# A nanobody at the acidic edge of a bacterial helix

An aspartate sits at the end of a short helical stretch in our target, a bacterial HTH cro/C1-type domain-containing protein. Beside it lie a valine, several charged side chains and a loop, and together they form the site for a nanobody.

Target: MYFRRISDLRVDHDLTQRKVADYLNMNLEVYRRYEKGLREIPVWALVKLAELYHTSTDYLLGRTDNPSPPRA

Starting nanobody: QVQLVESGGGSVQAGGSLRLSCAASGSSSPPRRMGWYRQAPGKQRELVAAIYSSGSTRYADFVKGRFTISRDNAKNTVYLQMNSLKPEDTAVYYCKAKGYEDEDGDYIYHYWGQGTQVTVSS

A model of the two together, with the target as the first chain:
Amino acid sequence: MYFRRISDLRVDHDLTQRKVADYLNMNLEVYRRYEKGLREIPVWALVKLAELYHTSTDYLLGRTDNPSPPRA
Amino acid sequence: QVQLVESGGGSVQAGGSLRLSCAASGSSSPPRRMGWYRQAPGKQRELVAAIYSSGSTRYADFVKGRFTISRDNAKNTVYLQMNSLKPEDTAVYYCKAKGYEDEDGDYIYHYWGQGTQVTVSS
Repeated sequence: MYFRRISDLRVDHDLTQRKVADYLNMNLEVYRRYEKGLREIPVWALVKLAELYHTSTDYLLGRTDNPSPPRA
Repeated sequence: QVQLVESGGGSVQAGGSLRLSCAASGSSSPPRRMGWYRQAPGKQRELVAAIYSSGSTRYADFVKGRFTISRDNAKNTVYLQMNSLKPEDTAVYYCKAKGYEDEDGDYIYHYWGQGTQVTVSS
């Protein structure tokens, strides 16, 4: 399943795929497969991406158009 | 080696329309994000509109409803349809490309066009 906001936000933040893979402590090619939708991203990685981009997992998954992070 | 060539600028009276085009060449893959920025004399360059390879679009608040960004992936070309033009839209409009699918593993490339003048007279 393809989640377009994962790549869109990475490009918006000027981050290479390698930098994001390093942030997630995962192999670059594994990250590339997640970003392309060839492998489903694990929940822990999705949560870390939401933190990195200051947004919510619902936004990354396309469940909302509100980019704001959830309330603490 | 990526080159961006803008066209479609010119002079028009207020209320008129123009369509800007930006063709990208020199890359084997489409840019992940293309868009338009503008700079009026004495002002900072500002985003007008962007379109992602995903199909998502983004517009600045000041142009919402009047301008439409679109693209033709087969031609690596992005368009900006500008309707209901106002004198305050007068600026140099720049095409920008950012990120390339085959190339952004280790580096995010940024490319700018030369700019095209848009002049809106009252």

Numbering runs sequentially along each chain, with no antibody scheme. All structures and outcomes here come from computation, not experiment.

That aspartate is the target's Asp12, met by the binder's Arg33 and Tyr52. Each step makes one substitution in the reference, the best design so far.

## CDR3 along the target's loop

The binder's Ile108 lies against the target's Asp14, Leu15 and Thr16. Is the effect of I108P on affinity positive, negative or null?

Prediction: negative. The variant finds no reliable placement on the target. Proline restricts the backbone and offers a different packing surface, and either could matter.

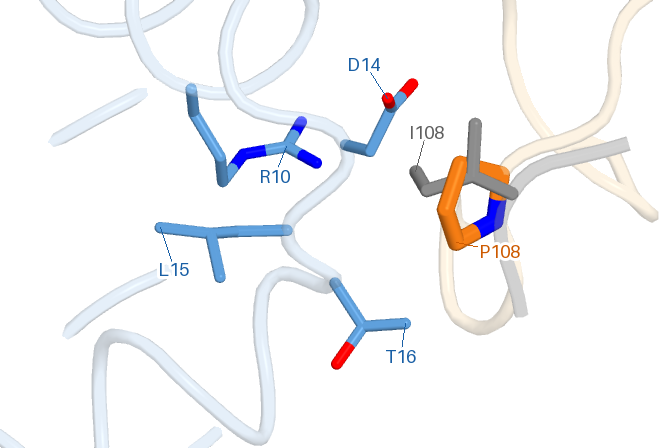
I108P near the target's Arg10, Asp14, Leu15 and Thr16, with the old side chain in gray, the new one in orange and target residues in blue. In every panel, a dashed line is a polar contact in that particular model; the text goes by what most predictions agree on, which may be fewer bonds.

Next door, the binder's Tyr107 only grazes the target's Thr16. Is Y107I a good idea or a bad one for binding?

Prediction: a bad idea; binding drops. Isoleucine grazes Thr16 too, but contacts shift elsewhere. The binder's Ser54 and Asp104 lose bonds, while its Arg32, Ser56 and Glu101 gain some. This mixed exchange doesn't clearly explain the drop.

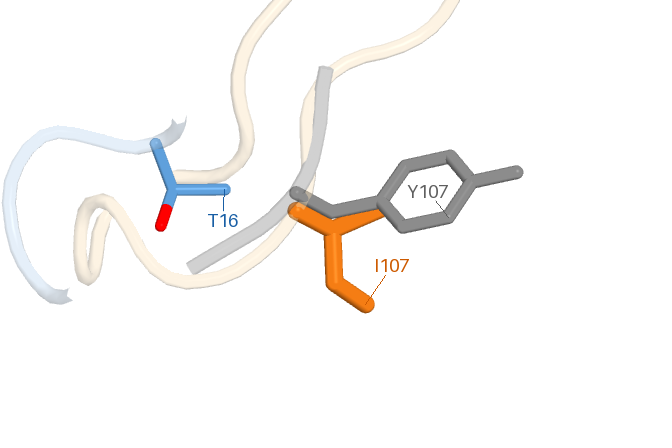
Y107I beside the target's Thr16.

I108V trims a carbon from the side chain resting on the target's Asp14, Leu15 and Thr16. Is the binder weaker or stronger?

Prediction: weaker. No dependable binding mode emerges. Valine keeps isoleucine's branching, so the shorter reach may be the trouble.

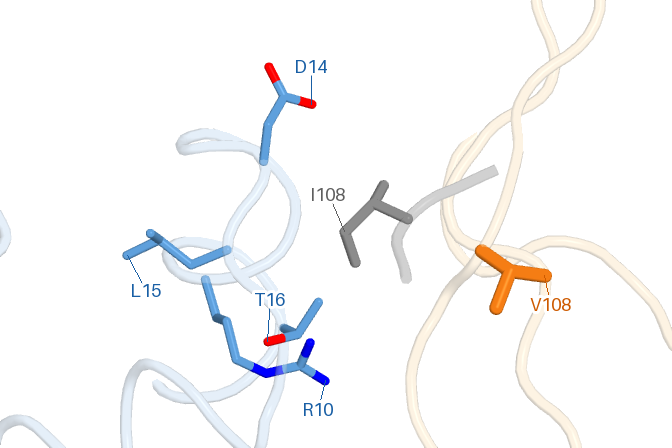
I108V with the target's Arg10, Asp14, Leu15 and Thr16.

## Around Val11, Asp12 and Asp14

The binder's Lys98, in CDR3, leans on the target's Val11, hydrogen bonds to the backbone of Val11 and Asp12, and forms a salt bridge with Asp14. What is the expected outcome of K98W?

Prediction: probably much diminished binding. The complex is no longer modelled with confidence. Tryptophan is bulky and uncharged, likely a poor substitute for an amine among backbone oxygens and a carboxylate.

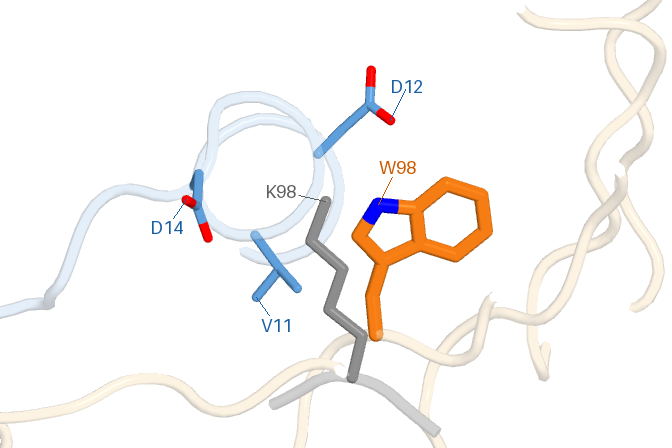
K98W facing the target's Val11, Asp12 and Asp14.

In CDR2, the binder's Tyr52 rests against the target's Asp8 and Asp12 and hydrogen bonds to the latter. Is the Y52V variant the better binder?

Prediction: no, far worse. Its position on the target is uncertain. Valine has neither the broad ring nor the hydroxyl, so it presumably gives up both packing and the hydrogen bond.

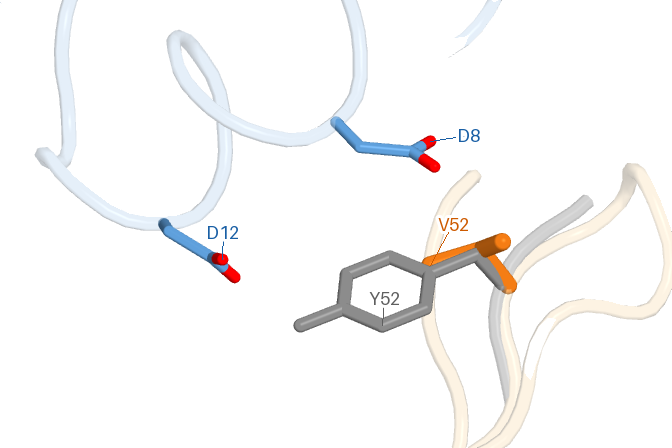
Y52V, laid onto the reference pose, by the target's Asp8 and Asp12.

Arg58, also in the binder's CDR2, just brushes the target's Asp12. Would the nanobody bind better or worse after R58S?

Prediction: worse. It has no settled pose. Such a light contact explains little, though a positive charge near this acidic patch could help from a distance.

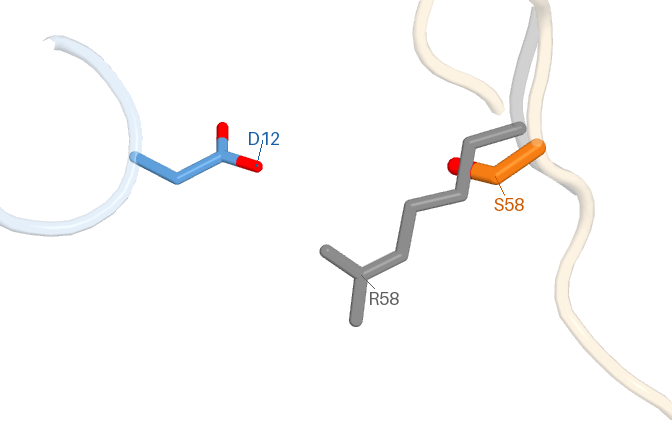
R58S, laid onto the reference pose, near the target's Asp12.

K98E reverses the charge of the lysine that engages the target's Val11, Asp12 and Asp14. Is the effect positive, negative or null?

Prediction: strongly negative. No trustworthy complex appears. Glutamate cannot donate the lysine's hydrogen bonds and would probably repel the aspartates.

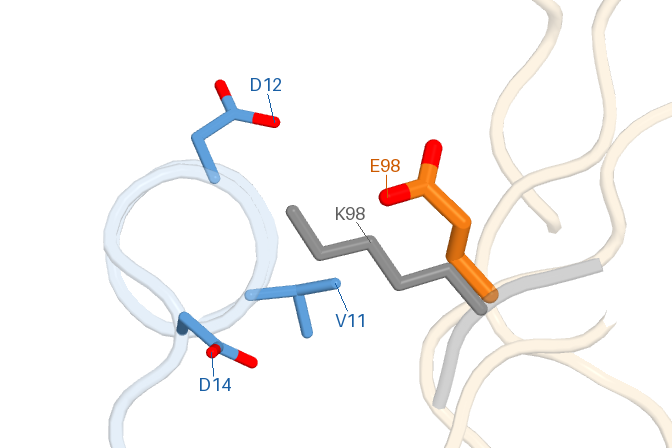
K98E opposite the target's Val11, Asp12 and Asp14.

I108L keeps the size of the side chain lying along the target's Asp14, Leu15 and Thr16 but moves its branch. Good idea or bad?

Prediction: bad; binding falls. Again the placement is unreliable. With proline, valine and leucine all behind isoleucine, this position seems to need a particular shape as well as hydrophobicity.

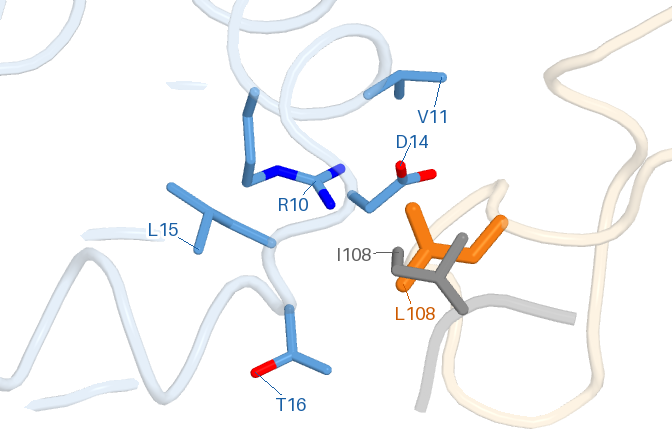
I108L among the target's Arg10, Val11, Asp14, Leu15 and Thr16.

K98V puts a small hydrophobic group where lysine meets the target's Val11, Asp12 and Asp14. Weaker or stronger?

Prediction: much weaker. The variant doesn't dock convincingly. Bulky, acidic and small replacements all lack the long, positively charged arm, which is the likeliest common cause.

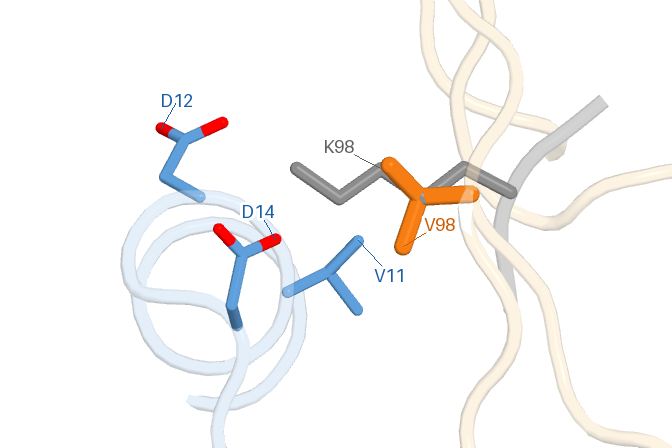
K98V with the target's Val11, Asp12 and Asp14.

## CDR2 and the helix face

The binder's Ser53 has no consistent contact with the target. What should we expect from S53L?

Prediction: probably unchanged binding. Leucine makes no lasting contact either, although the binder's Ser56 picks up a hydrogen bond to the target's Arg4. The extra bulk apparently has nothing to press against, and the reference keeps its serine.

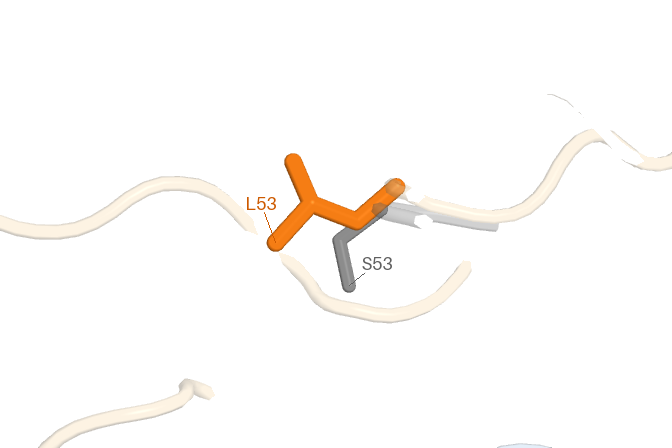
S53L, with no target residue close enough to draw.

Y52D replaces the ring that covers the target's Asp8 and Asp12 with an acid. Is this variant the better binder?

Prediction: no, far worse. No clear binding arrangement is found. Charge repulsion may contribute, but neutral valine also fares very poorly, so losing tyrosine's ring and hydroxyl is the more general explanation.

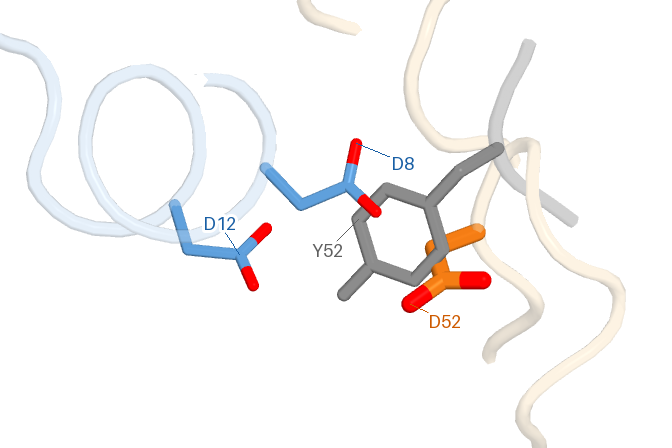
Y52D next to the target's Asp8 and Asp12.

R58Y swaps the arginine at the fringe of the target's Asp12 for an aromatic residue. Would binding be better or worse?

Prediction: worse, apparently. The pose is again in doubt. Small serine and large tyrosine both fall short, which points toward the missing charge more than size.

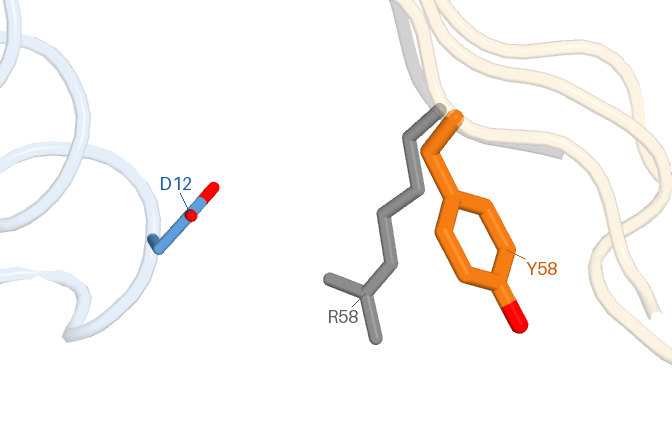
R58Y, laid onto the reference pose, near the target's Asp12.

## The middle of CDR3

The binder's Gly105 makes a backbone-to-backbone hydrogen bond with the target's Arg18. Is the effect of G105E positive, negative or null?

Prediction: positive. Glu105 makes a backbone hydrogen bond with the target's Thr16 instead, and the binder's Ser56 gains a bond to the target's Asp8. The binder's Asp104 loses its links to the target's Arg10 and Gln17. The loop seems to resettle, and another acid may suit the nearby target arginines. G105E joins the reference.

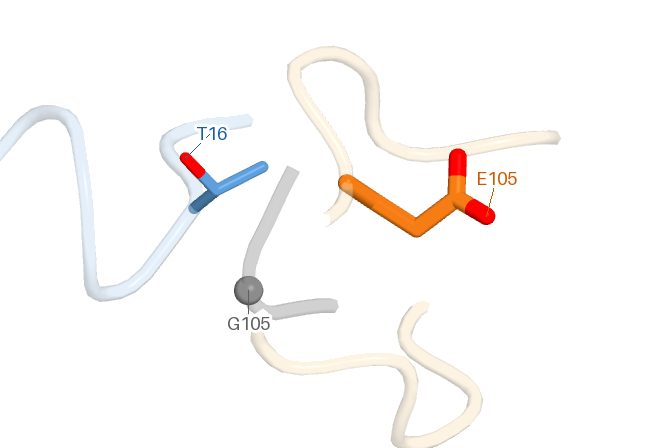
G105E by the target's Thr16, with the old binder laid onto the new pose.

The binder's Glu101 holds no regular contact with the target. Is E101S a good idea or a bad one?

Prediction: a good idea; affinity rises. Serine stays out of contact too, so the contacts don't explain the gain. Removing a charge from this very acidic loop might ease repulsion within it. The reference now carries G105E+E101S.

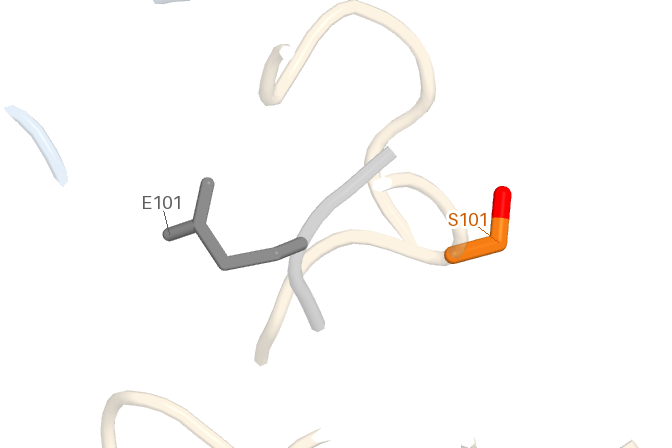
E101S, with the old binder laid onto the new pose and no target residue close enough to draw.

## CDR1 and the rim

In the reference, the binder's Arg32, in CDR1, hydrogen bonds to the target's Ser7 and lies against Val11, close to the like charge of Arg10. Is the binder weaker or stronger with R32Y?

Prediction: much weaker. The model cannot place it securely. Any relief from charge repulsion seems outweighed, perhaps because a rigid ring cannot copy arginine's flexible reach.

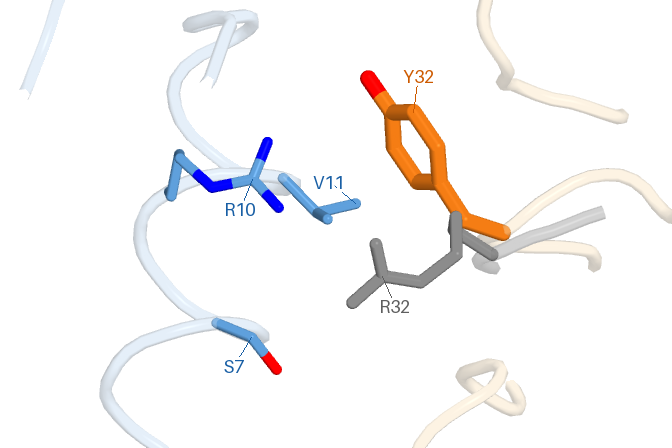
R32Y near the target's Ser7, Arg10 and Val11.

The binder's Ser56, in CDR2, now hydrogen bonds to the target's Asp8. What is the expected outcome of S56A?

Prediction: probably unchanged binding. Alanine touches the target's Arg4 instead, and the binder's Tyr100 meets the target's Val11. The new packing may offset the lost bond. Ser56 stays in the reference.

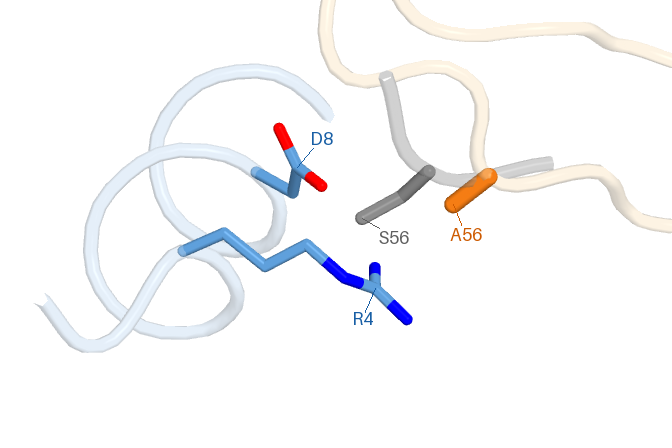
S56A with the target's Arg4 and Asp8.

Asp102, in the binder's CDR3, has no persistent partner on the target. Would the nanobody bind better or worse after D102G?

Prediction: better. Glycine finds no partner either, but the binder's Tyr100 settles against the target's Leu15 and Thr16, and its Asp104 pairs with the target's Arg18. In exchange, the binder loses Ser54's contact with Arg4, Lys98's bond to the Asp12 backbone and a salt bridge that Glu105 had with Arg10. Glycine's flexibility, or one less charge, may let the loop fit more closely. D102G is kept.

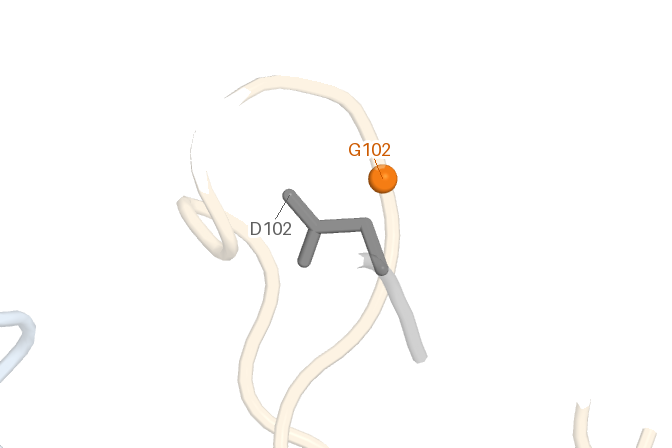
D102G, with no target residue close enough to draw.

## The whole interface

The best design carries E101S+D102G+G105E. It is predicted to bind far better than the starting nanobody, with a confidently modelled interface.

Final nanobody: QVQLVESGGGSVQAGGSLRLSCAASGSSSPPRRMGWYRQAPGKQRELVAAIYSSGSTRYADFVKGRFTISRDNAKNTVYLQMNSLKPEDTAVYYCKAKGYSGEDEDYIYHYWGQGTQVTVSS

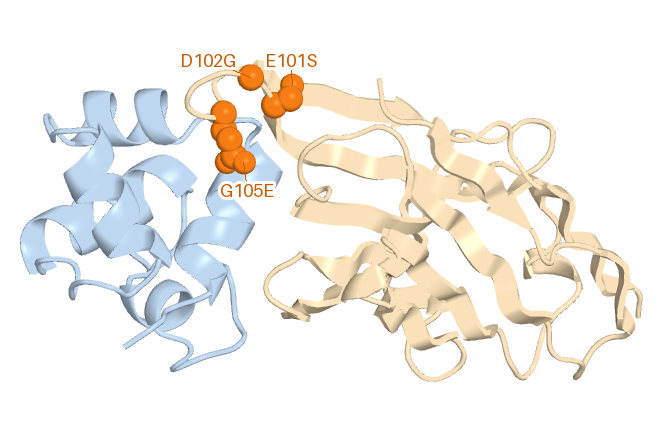
The final complex, with the target in pale blue, the binder in pale orange and the changed side chains as orange spheres.

The predictions favor a binder that meets the target's acidic patch with positive charge and hydrogen bond donors. Position 98 wants lysine, reaching the target's Asp14 and the Val11 backbone, and position 52 wants tyrosine across Asp8 and Asp12. Arginine is preferred at 32, against the target's Val11, and at 58, which in the final model joins the binder's Arg33 in salt bridges to Asp12.

Along the target's loop, the predictions favor isoleucine at 108 over even its close relatives, and tyrosine over isoleucine at 107. The binder's Tyr100 adds packing there, while its Asp104 and Asp106 pair with the target's Arg18, though these three are never varied.

The computed gains all come from the middle of CDR3, with glutamate at 105 and small, neutral residues at the noncontacting positions 101 and 102. Positions 53 and 56 tolerate the substitutions tried, without benefit. Above all, the predictions argue against giving up the binder's Lys98, Tyr52 or Arg32, or pointing an acid at the target's aspartates.